# A nanobody against a C2 domain-containing protein from Crotalaria pallida

The surface this nanobody covered was a face of beta strands bordered by loops, mixing hydrophobic side chains with exposed charges. It belonged to a C2 domain-containing protein from Crotalaria pallida, possibly represented here by just one domain.

Target: MKGHPMRNNGRLTLRNNDNNNITGDKQKKKRFSTDDDDDRQILTEQRARTMQNMKLKSVITDNTRYILHVKIIKALGIDSPMLHPLVRHRFYKVALWVEPNKECYTSMVQGCTPQWLDILHIDLKNPCDHPFLYVEVLRFGSKVDPGTSNGMVVVGRARISYPKEPGCEVTGRVVDLLRPDQGGKAKPEGLIRLSMKLERFGSFS

Starting nanobody: DVQLQESGGGLVQAGGSLRLSCAASGSIFSLYSIGWWRQAPGKEREFVARINEDDIILLADSVKGRFTISIDSAENTLALQMNRLKPEDTAVYYCFAIRDDTYWGQGTQVTVSS

Co-folded model of the target and the binder:
Amino acid sequence: MKGHPMRNNGRLTLRNNDNNNITGDKQKKKRFSTDDDDDRQILTEQRARTMQNMKLKSVITDNTRYILHVKIIKALGIDSPMLHPLVRHRFYKVALWVEPNKECYTSMVQGCTPQWLDILHIDLKNPCDHPFLYVEVLRFGSKVDPGTSNGMVVVGRARISYPKEPGCEVTGRVVDLLRPDQGGKAKPEGLIRLSMKLERFGSFS
Amino acid sequence: DVQLQESGGGLVQAGGSLRLSCAASGSIFSLYSIGWWRQAPGKEREFVARINEDDIILLADSVKGRFTISIDSAENTLALQMNRLKPEDTAVYYCFAIRDDTYWGQGTQVTVSS
């Protein structure tokens, strides 16, 4: 079997771009060491129970947030002229989401090998409830493009496992795209390169 | 640019075997993906197989169990071993590669007779 033609250094600057100001800077000073058992609290809690329960519910109301940072680097091999000779207008966005109906989009980029380098941020309450990142590469801007009133065509889709452990990141991953077809069967065509990192934020940490 | 040159096509009886090769002008290991598509007369090009940079192989369902794709690093070539060939495998087979763009070879004819 062959070695890897490439590897490795797709982990370039994404980790360094944590400076997205999302930002954890407001939250980081809340990191505390291990929380000890509060034996004092257990002994007398009935006295303050009514107010403390209300206050604890609002404080304990879990403000833990997760942000999935996704850098959409580029797409390759989409709409190849050999396979799609009628495509004349190559303007592309990537739609991505974890939860239905909460899509975000890259900027629009023109070219046969669009490169976005966009970093997008997806807020999550519980990553375990939604285990996949979905992406769609969309082509725009041609009256001769079949199938849409605004000339929009899905040229590739992927369903991608993302890191579930806070702090984990995946750098420069190459993901195969499946192109929808009129027969209802998607065909492998093209790839997208992206990076992902999951961060956790909590209001009382 | 990546230049791709296919070889190894020909005429073979059903049930037979054939091995295609694709020579690349640069290191195959600089490519994100390299593989094969085919085009039968009167049909659109159809995906056959590819290897990506993570050594992950994908084969079309129609060829699983019959075709094997591999890279010969010493020769800097991609190979497609085709076994148990059927008349429906008759097509022009194209090598393709993805690096900074998509690159295609000129194709090699495979004809499978009954």

Numbering is sequential along each chain, without an antibody scheme. The target's strands presented Leu76, Val174, Pro188 and Leu191 to the binder, alongside the charged Asp176 and Arg193. A target loop laid Met82 and Leu83 against the nanobody's framework.

Every structure here was a computer model, and every effect on binding was predicted from those models rather than measured. Each design added mutations to the working design, the best so far, and was compared with it.

## CDR1 and the strand face

The first design was F29Y+Y32H+E53S. The binder's Phe29 had rested on target His4, Glu53 on Val174, and Tyr32 on Leu76, Val174 and Arg193, hydrogen bonding to that arginine. The prediction hardly moved, so the starting sequence stayed. His32 met target Leu191, while Tyr29 and Ser53 found no lasting partner. The nanobody resettled and its Asn52 gained a hydrogen bond to target Asp176, perhaps offsetting the losses.

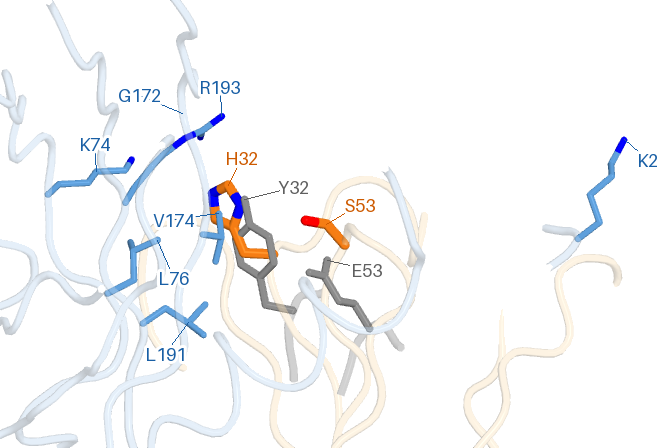
Y32H and E53S near target Leu76, Val174, Leu191 and Arg193, with old side chains gray, new ones orange and target residues blue. Here and below, any dashes link polar atoms that lie close in one sampled model; the description keeps to bonds found in a majority of the models.

## CDR3 beside Leu76 and Ser80

D55F+I98V+T102S changed Asp55, which lay against target His4, Ile98, which covered Leu76 and Leu191, and Thr102, which grazed Gly77 and Ser80. It ranked worse. Val98 and Ser102 kept the same neighbours, but Phe55 left His4. That loss, or thinner coverage of the leucines by valine, may have been responsible.

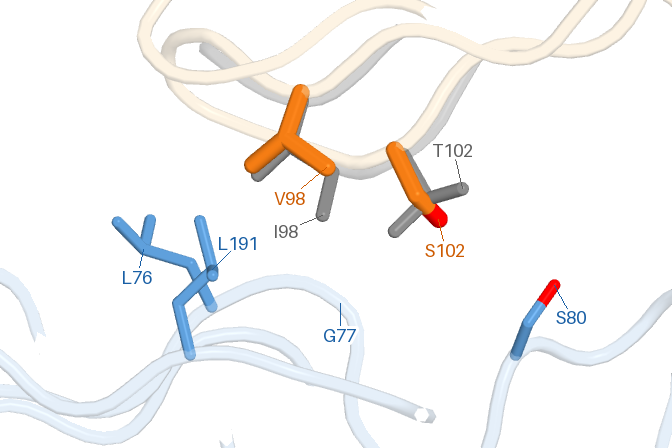
I98V and T102S beside target Leu76, Gly77, Ser80 and Leu191.

In F29L+D100Q, the outgoing Phe29 had touched target His4, and Asp100 had brushed Leu76 and Thr113. The pair was predicted to be tolerated, without displacing the starting sequence. Gln100 stayed peripheral and Leu29 lost His4, again suggesting that this contact mattered little.

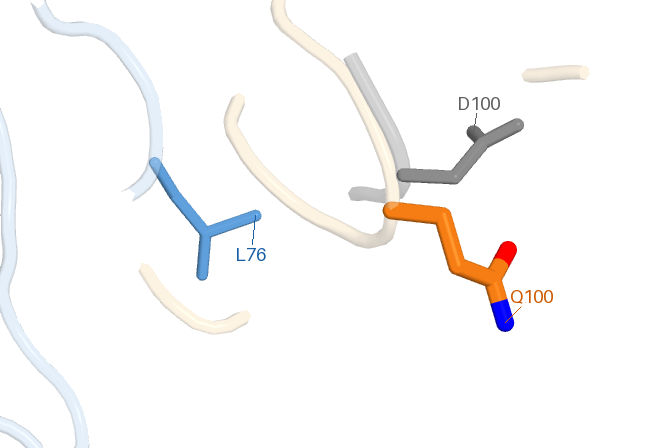
D100Q near target Leu76.

D101T+T102D replaced two marginal residues, Asp101 near target Thr113 and Thr102 near Gly77 and Ser80. The modelled interface improved, and this became the working design. Thr101 remained marginal, but Asp102 hydrogen bonded to Ser80, a plausible gain because carboxylates readily accept such bonds. The binder's Tyr32 also reached target Leu191, and Asn52 bonded to Asp176.

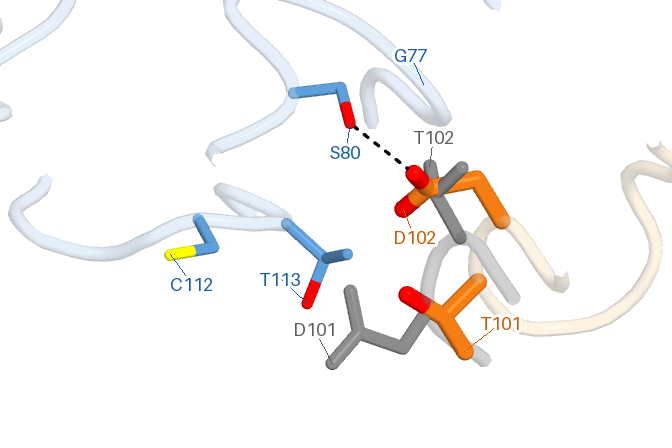
T102D and D101T with target Gly77, Ser80, Cys112 and Thr113.

## CDR2 along Val174 and Asp176

F29S+S33A+D54E altered three residues that had no stable hold on the target in the working design. It came out ahead in the prediction and was carried forward. Ser29 stayed free, Ala33 skimmed target Leu191, and Glu54 reached Val174, probably thanks to its extra methylene. Elsewhere, the binder's Tyr32, Arg50 and Leu58 picked up target Lys74, Gly190 and Asp176 respectively, so credit could not be assigned to one mutation.

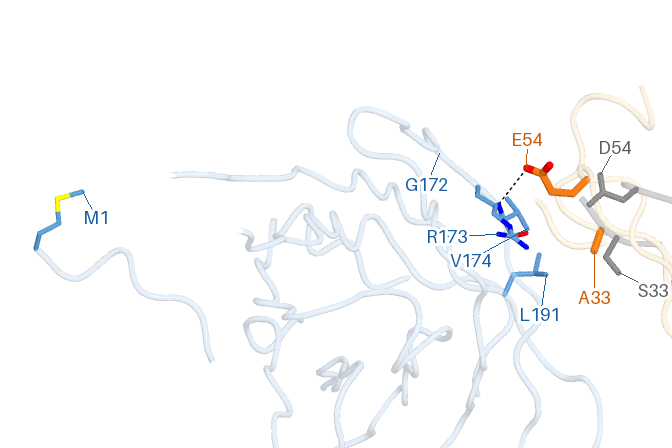
D54E and S33A near target Arg173, Val174 and Leu191.

E54D+T101S shortened Glu54, which leaned on target Val174, and trimmed Thr101, which had no regular partner. Predicted binding weakened. Asp54 fell out of contact, while Ser101 only brushed target Leu76 and Thr113. This supported the idea that position 54 needed glutamate's reach.

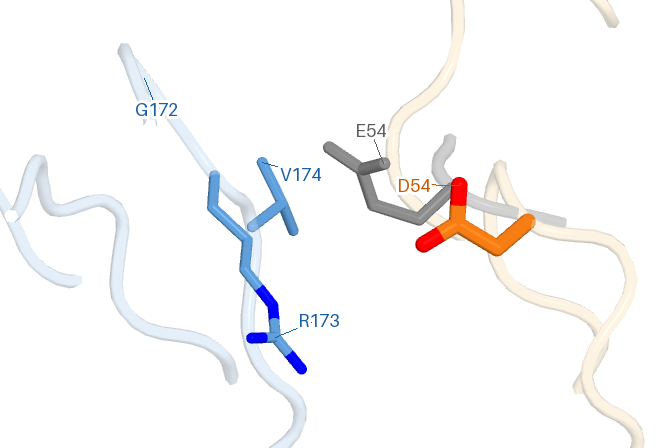
E54D beside target Gly172, Arg173 and Val174.

Next came R50K+D100E. The binder's Arg50 had formed a salt bridge with target Asp176 and a hydrogen bond to the Gly190 backbone, while Asp100 bonded through its own backbone to Thr113. The design ranked better and became the working design. Lys50 kept the salt bridge without the Gly190 bond, and Glu100 kept the backbone bond. These contacts did not explain the gain, though the slimmer lysine may have fitted more easily.

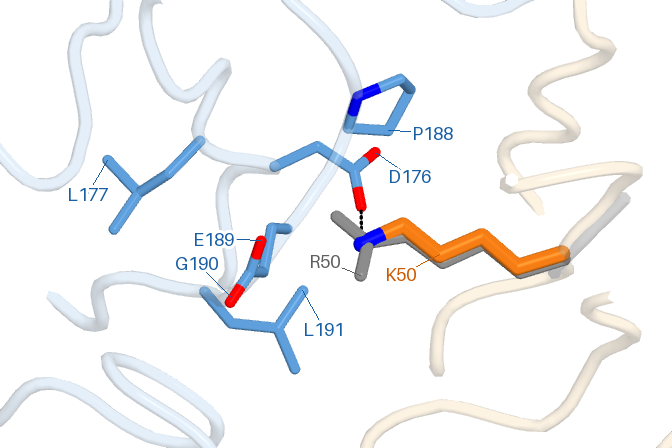
R50K among target Asp176, Pro188, Gly190 and Leu191.

## The rim of the interface

E53I+D102Q exchanged Glu53, lying against target Val174, and Asp102, bonded to Ser80. The ranking was essentially unchanged, and the working design stood. Ile53 still touched Val174, while Gln102 bonded to Ser80 and also met Gly77. Neither job appeared to require a negative charge.

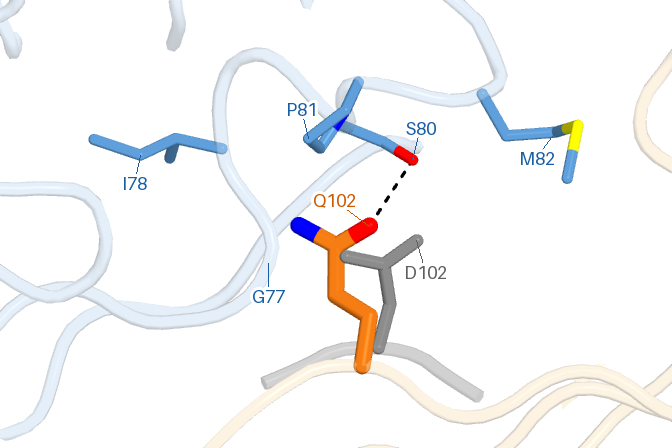
D102Q beside target Gly77, Ser80 and Pro81.

Y32N+E100L removed Tyr32, which bonded to target Lys74 and covered Leu76 and Val174, and Glu100, with its backbone bond to Thr113. This pair came out level in the prediction and was not kept. Asn32 retained only Leu76, but Leu100 lay against Thr113 and made a backbone-to-backbone bond with Gly77. The binder's Glu53 also formed a salt bridge with target Arg193, so gains may have balanced losses.

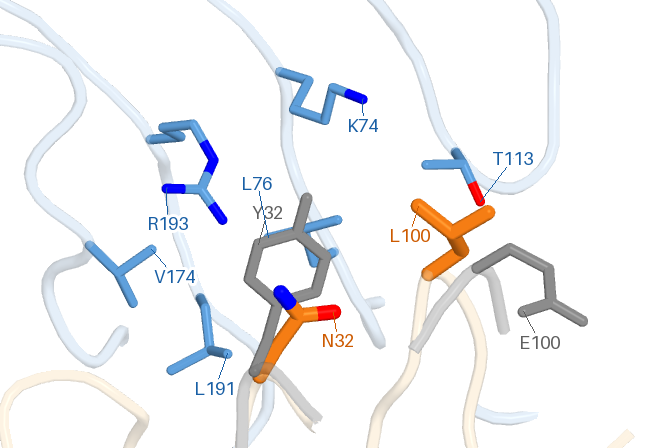
Y32N and E100L with target Lys74, Leu76, Thr113 and Val174.

## Around Asp176

N52Y+D102E changed two hydrogen-bonding residues, Asn52 at target Asp176 and Asp102 at Ser80. The modelled interface deteriorated. Glu102 kept its bond, but Tyr52 sat against Asp176 and Leu191 without one. The binder's Glu54 lost both its side-chain contact and a hydrogen bond to the backbone of target Val174, although Glu53 took over the latter. The ring may have crowded CDR2 out of position.

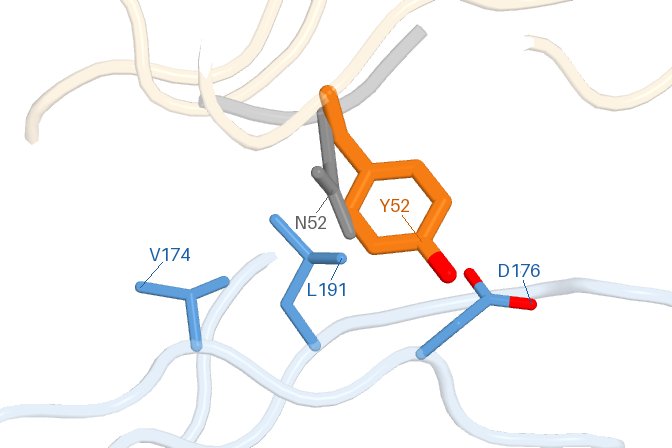
N52Y near target Val174, Asp176 and Leu191.

A33V+E54W enlarged Ala33, by now settled on target Leu191, and Glu54, which held Val174. It came out behind in the prediction. Val33 stayed on Leu191, but Trp54 found no stable partner, and the binder's Asn52 lost its bond to Asp176. Tryptophan's side chain cannot accept a hydrogen bond as glutamate's does, which probably contributed.

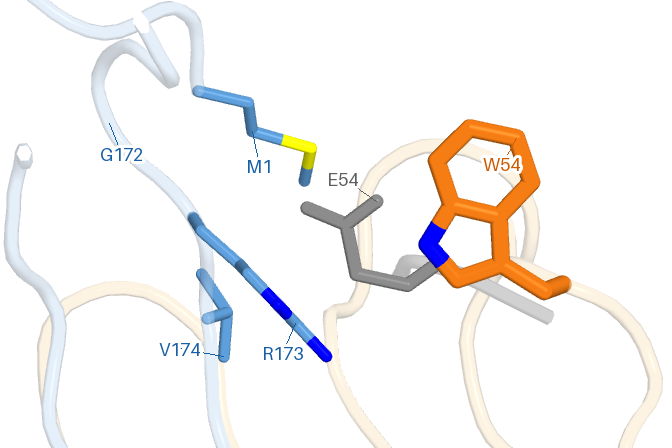
E54W near target Gly172, Arg173 and Val174.

K50Y+I57Y+D102S replaced Lys50, paired with target Asp176, Ile57, which had no lasting contact, and Asp102, bonded to Ser80. It was predicted to be severely damaging. Tyr50 hydrogen bonded to Asp176 and touched Pro188, but a neutral ring could not supply the salt bridge. Tyr57 stayed free, Ser102 merely grazed the target loop, and Glu54 let go of Val174, so several losses likely added up.

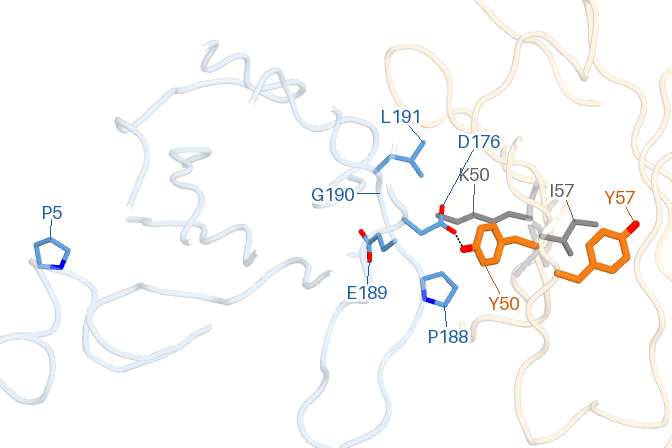
K50Y and I57Y with target Asp176, Pro188 and Leu191.

In Y32I+N52Y, the outgoing tyrosine had engaged target Lys74, Leu76 and Val174, and the asparagine had bonded to Asp176. The design ranked worse. Ile32 kept Leu76 and Val174 but not Lys74. Tyr52 again lay on Asp176 and Leu191 without a hydrogen bond, and Glu54 again lost Val174, pointing toward the shared mutation.

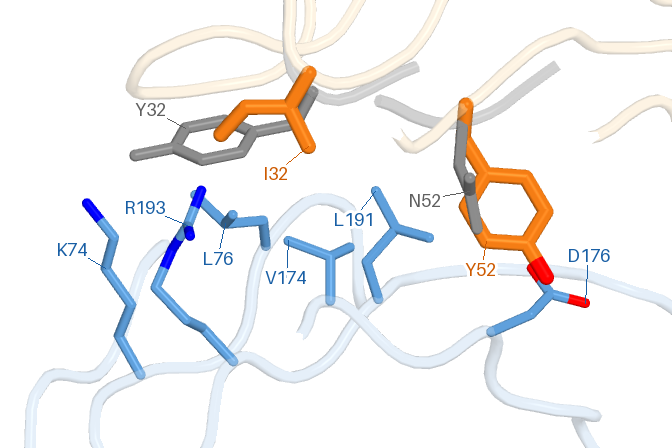
Y32I and N52Y with target Lys74, Leu76, Val174 and Asp176.

## From Pro188 to Leu191

K50R+L58I+R99L changed Lys50 at target Asp176, Leu58 on Asp176 and Pro188, and Arg99 at the fringe of Leu76. Predicted binding weakened sharply. Arg50 kept the salt bridge and reached Pro188 and the Gly190 backbone, while Ile58 and Leu99 kept their neighbours. However, the binder's Tyr32 lost its bond to Lys74 and Glu54 left Val174, suggesting a less favorable seating overall.

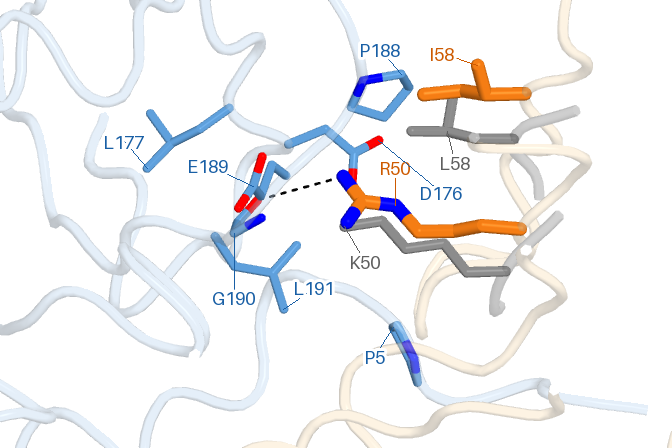
K50R and L58I near target Asp176, Pro188 and Gly190.

N52D+R99N altered Asn52, bonded to target Asp176, and Arg99, only just in reach of Leu76. It fell far behind in the prediction. Asn99 remained marginal, but Asp52 put a negative charge close to Asp176. Repulsion between the carboxylates was the likeliest cause, although losing Arg99 may have contributed.

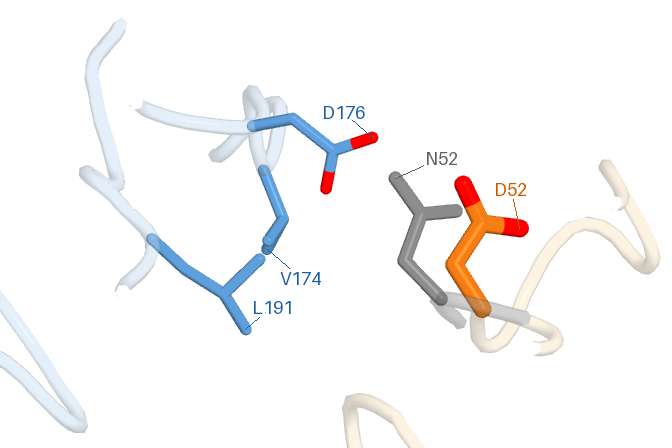
N52D beside target Val174, Asp176 and Leu191.

L58I+D102Q revisited Leu58, resting on target Asp176 and Pro188, and Asp102, bonded to Ser80. The modelled interface deteriorated badly. Both new residues kept those contacts, yet Glu54 again lost Val174 and Tyr32 its Lys74 bond. Since Gln102 had been tolerated earlier, suspicion fell on Ile58, whose branching next to the backbone may have tilted the binder.

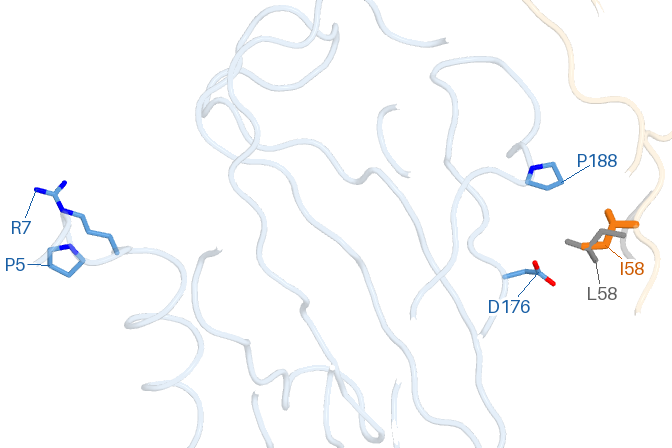
L58I near target Asp176 and Pro188.

Y32N+A33R replaced Tyr32, spread over target Lys74, Leu76 and Val174, and Ala33 on Leu191. It ranked far worse. Asn32 made only glancing contacts. Arg33 stayed on Leu191 and formed a salt bridge with Asp176, but the binder's Asn52 lost its bond there and Lys50 its close packing. With Asn32 tolerated before, the bulky arginine seemed the likelier cause.

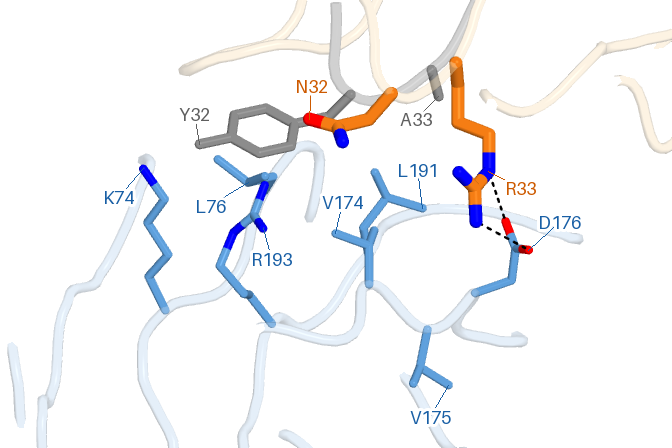
Y32N and A33R with target Leu76, Val174, Asp176 and Leu191.

N52F+I57L+I98L changed Asn52 at target Asp176, the unengaged Ile57, and Ile98 on Leu76 and Leu191. The prediction showed a large loss. Phe52 spread across Val174, Val175, Asp176 and Leu191 but could not hydrogen bond, Leu57 stayed free, and Leu98 lost Leu76. Covering a carboxylate with a nonpolar ring was probably costly.

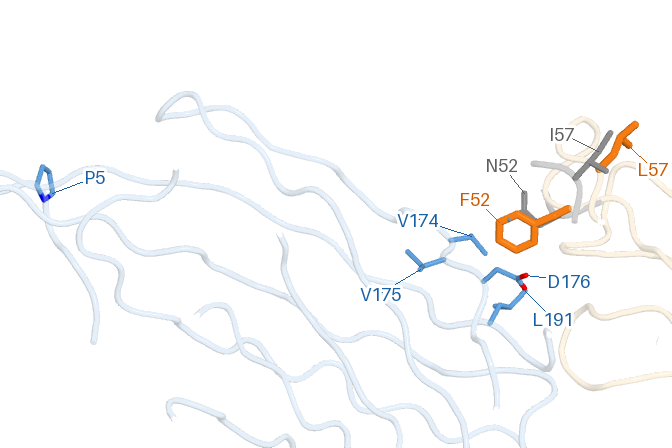
N52F and I57L with target Val174, Val175, Asp176 and Leu191.

## What the target wants from a binder

The best design overall came from the R50K+D100E step and carried F29S+S33A+R50K+D54E+D100E+D101T+T102D. It ranked far better than the start, and its interface was modelled with confidence.

Final nanobody: DVQLQESGGGLVQAGGSLRLSCAASGSISSLYAIGWWRQAPGKEREFVAKINEEDIILLADSVKGRFTISIDSAENTLALQMNRLKPEDTAVYYCFAIRETDYWGQGTQVTVSS

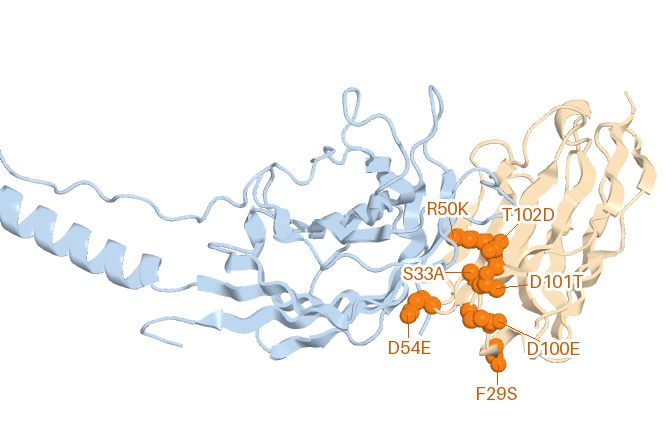
The final complex, with the target pale blue, the binder pale orange and the side chains that differ from the start as orange spheres.

The binder's pose moved in every design and mutations always came in groups, so these preferences remain inferences. Around target Asp176, the predictions favor a positive lysine at binder position 50, a small neutral hydrogen-bond donor such as asparagine at 52, and leucine at 58, which also reached Pro188. They favor glutamate at 54 to reach the Val174 backbone, a small alanine at 33 against Leu191, isoleucine at 98 across Leu76 and Leu191, and a hydrogen-bonding partner for Ser80 at 102, where aspartate served.

The framework supplied the rest and was never varied. Its Trp37, Arg45 and Trp104 covered the target's Met82 and Leu83 loop, Phe47 met Pro188, and Asp61 paired with Lys185. Binder positions 29, 53 and 100 looked permissive, and Tyr32 seemed replaceable when other contacts compensated.

The predictions argue against rings or a negative charge at binder position 52, tyrosine at 50, bulk at 33, isoleucine at 58, and aspartate or tryptophan at 54. Above all, they favor preserving the close polar fit of CDR2 along target Val174 and Asp176, even where a larger side chain would touch more of the surface.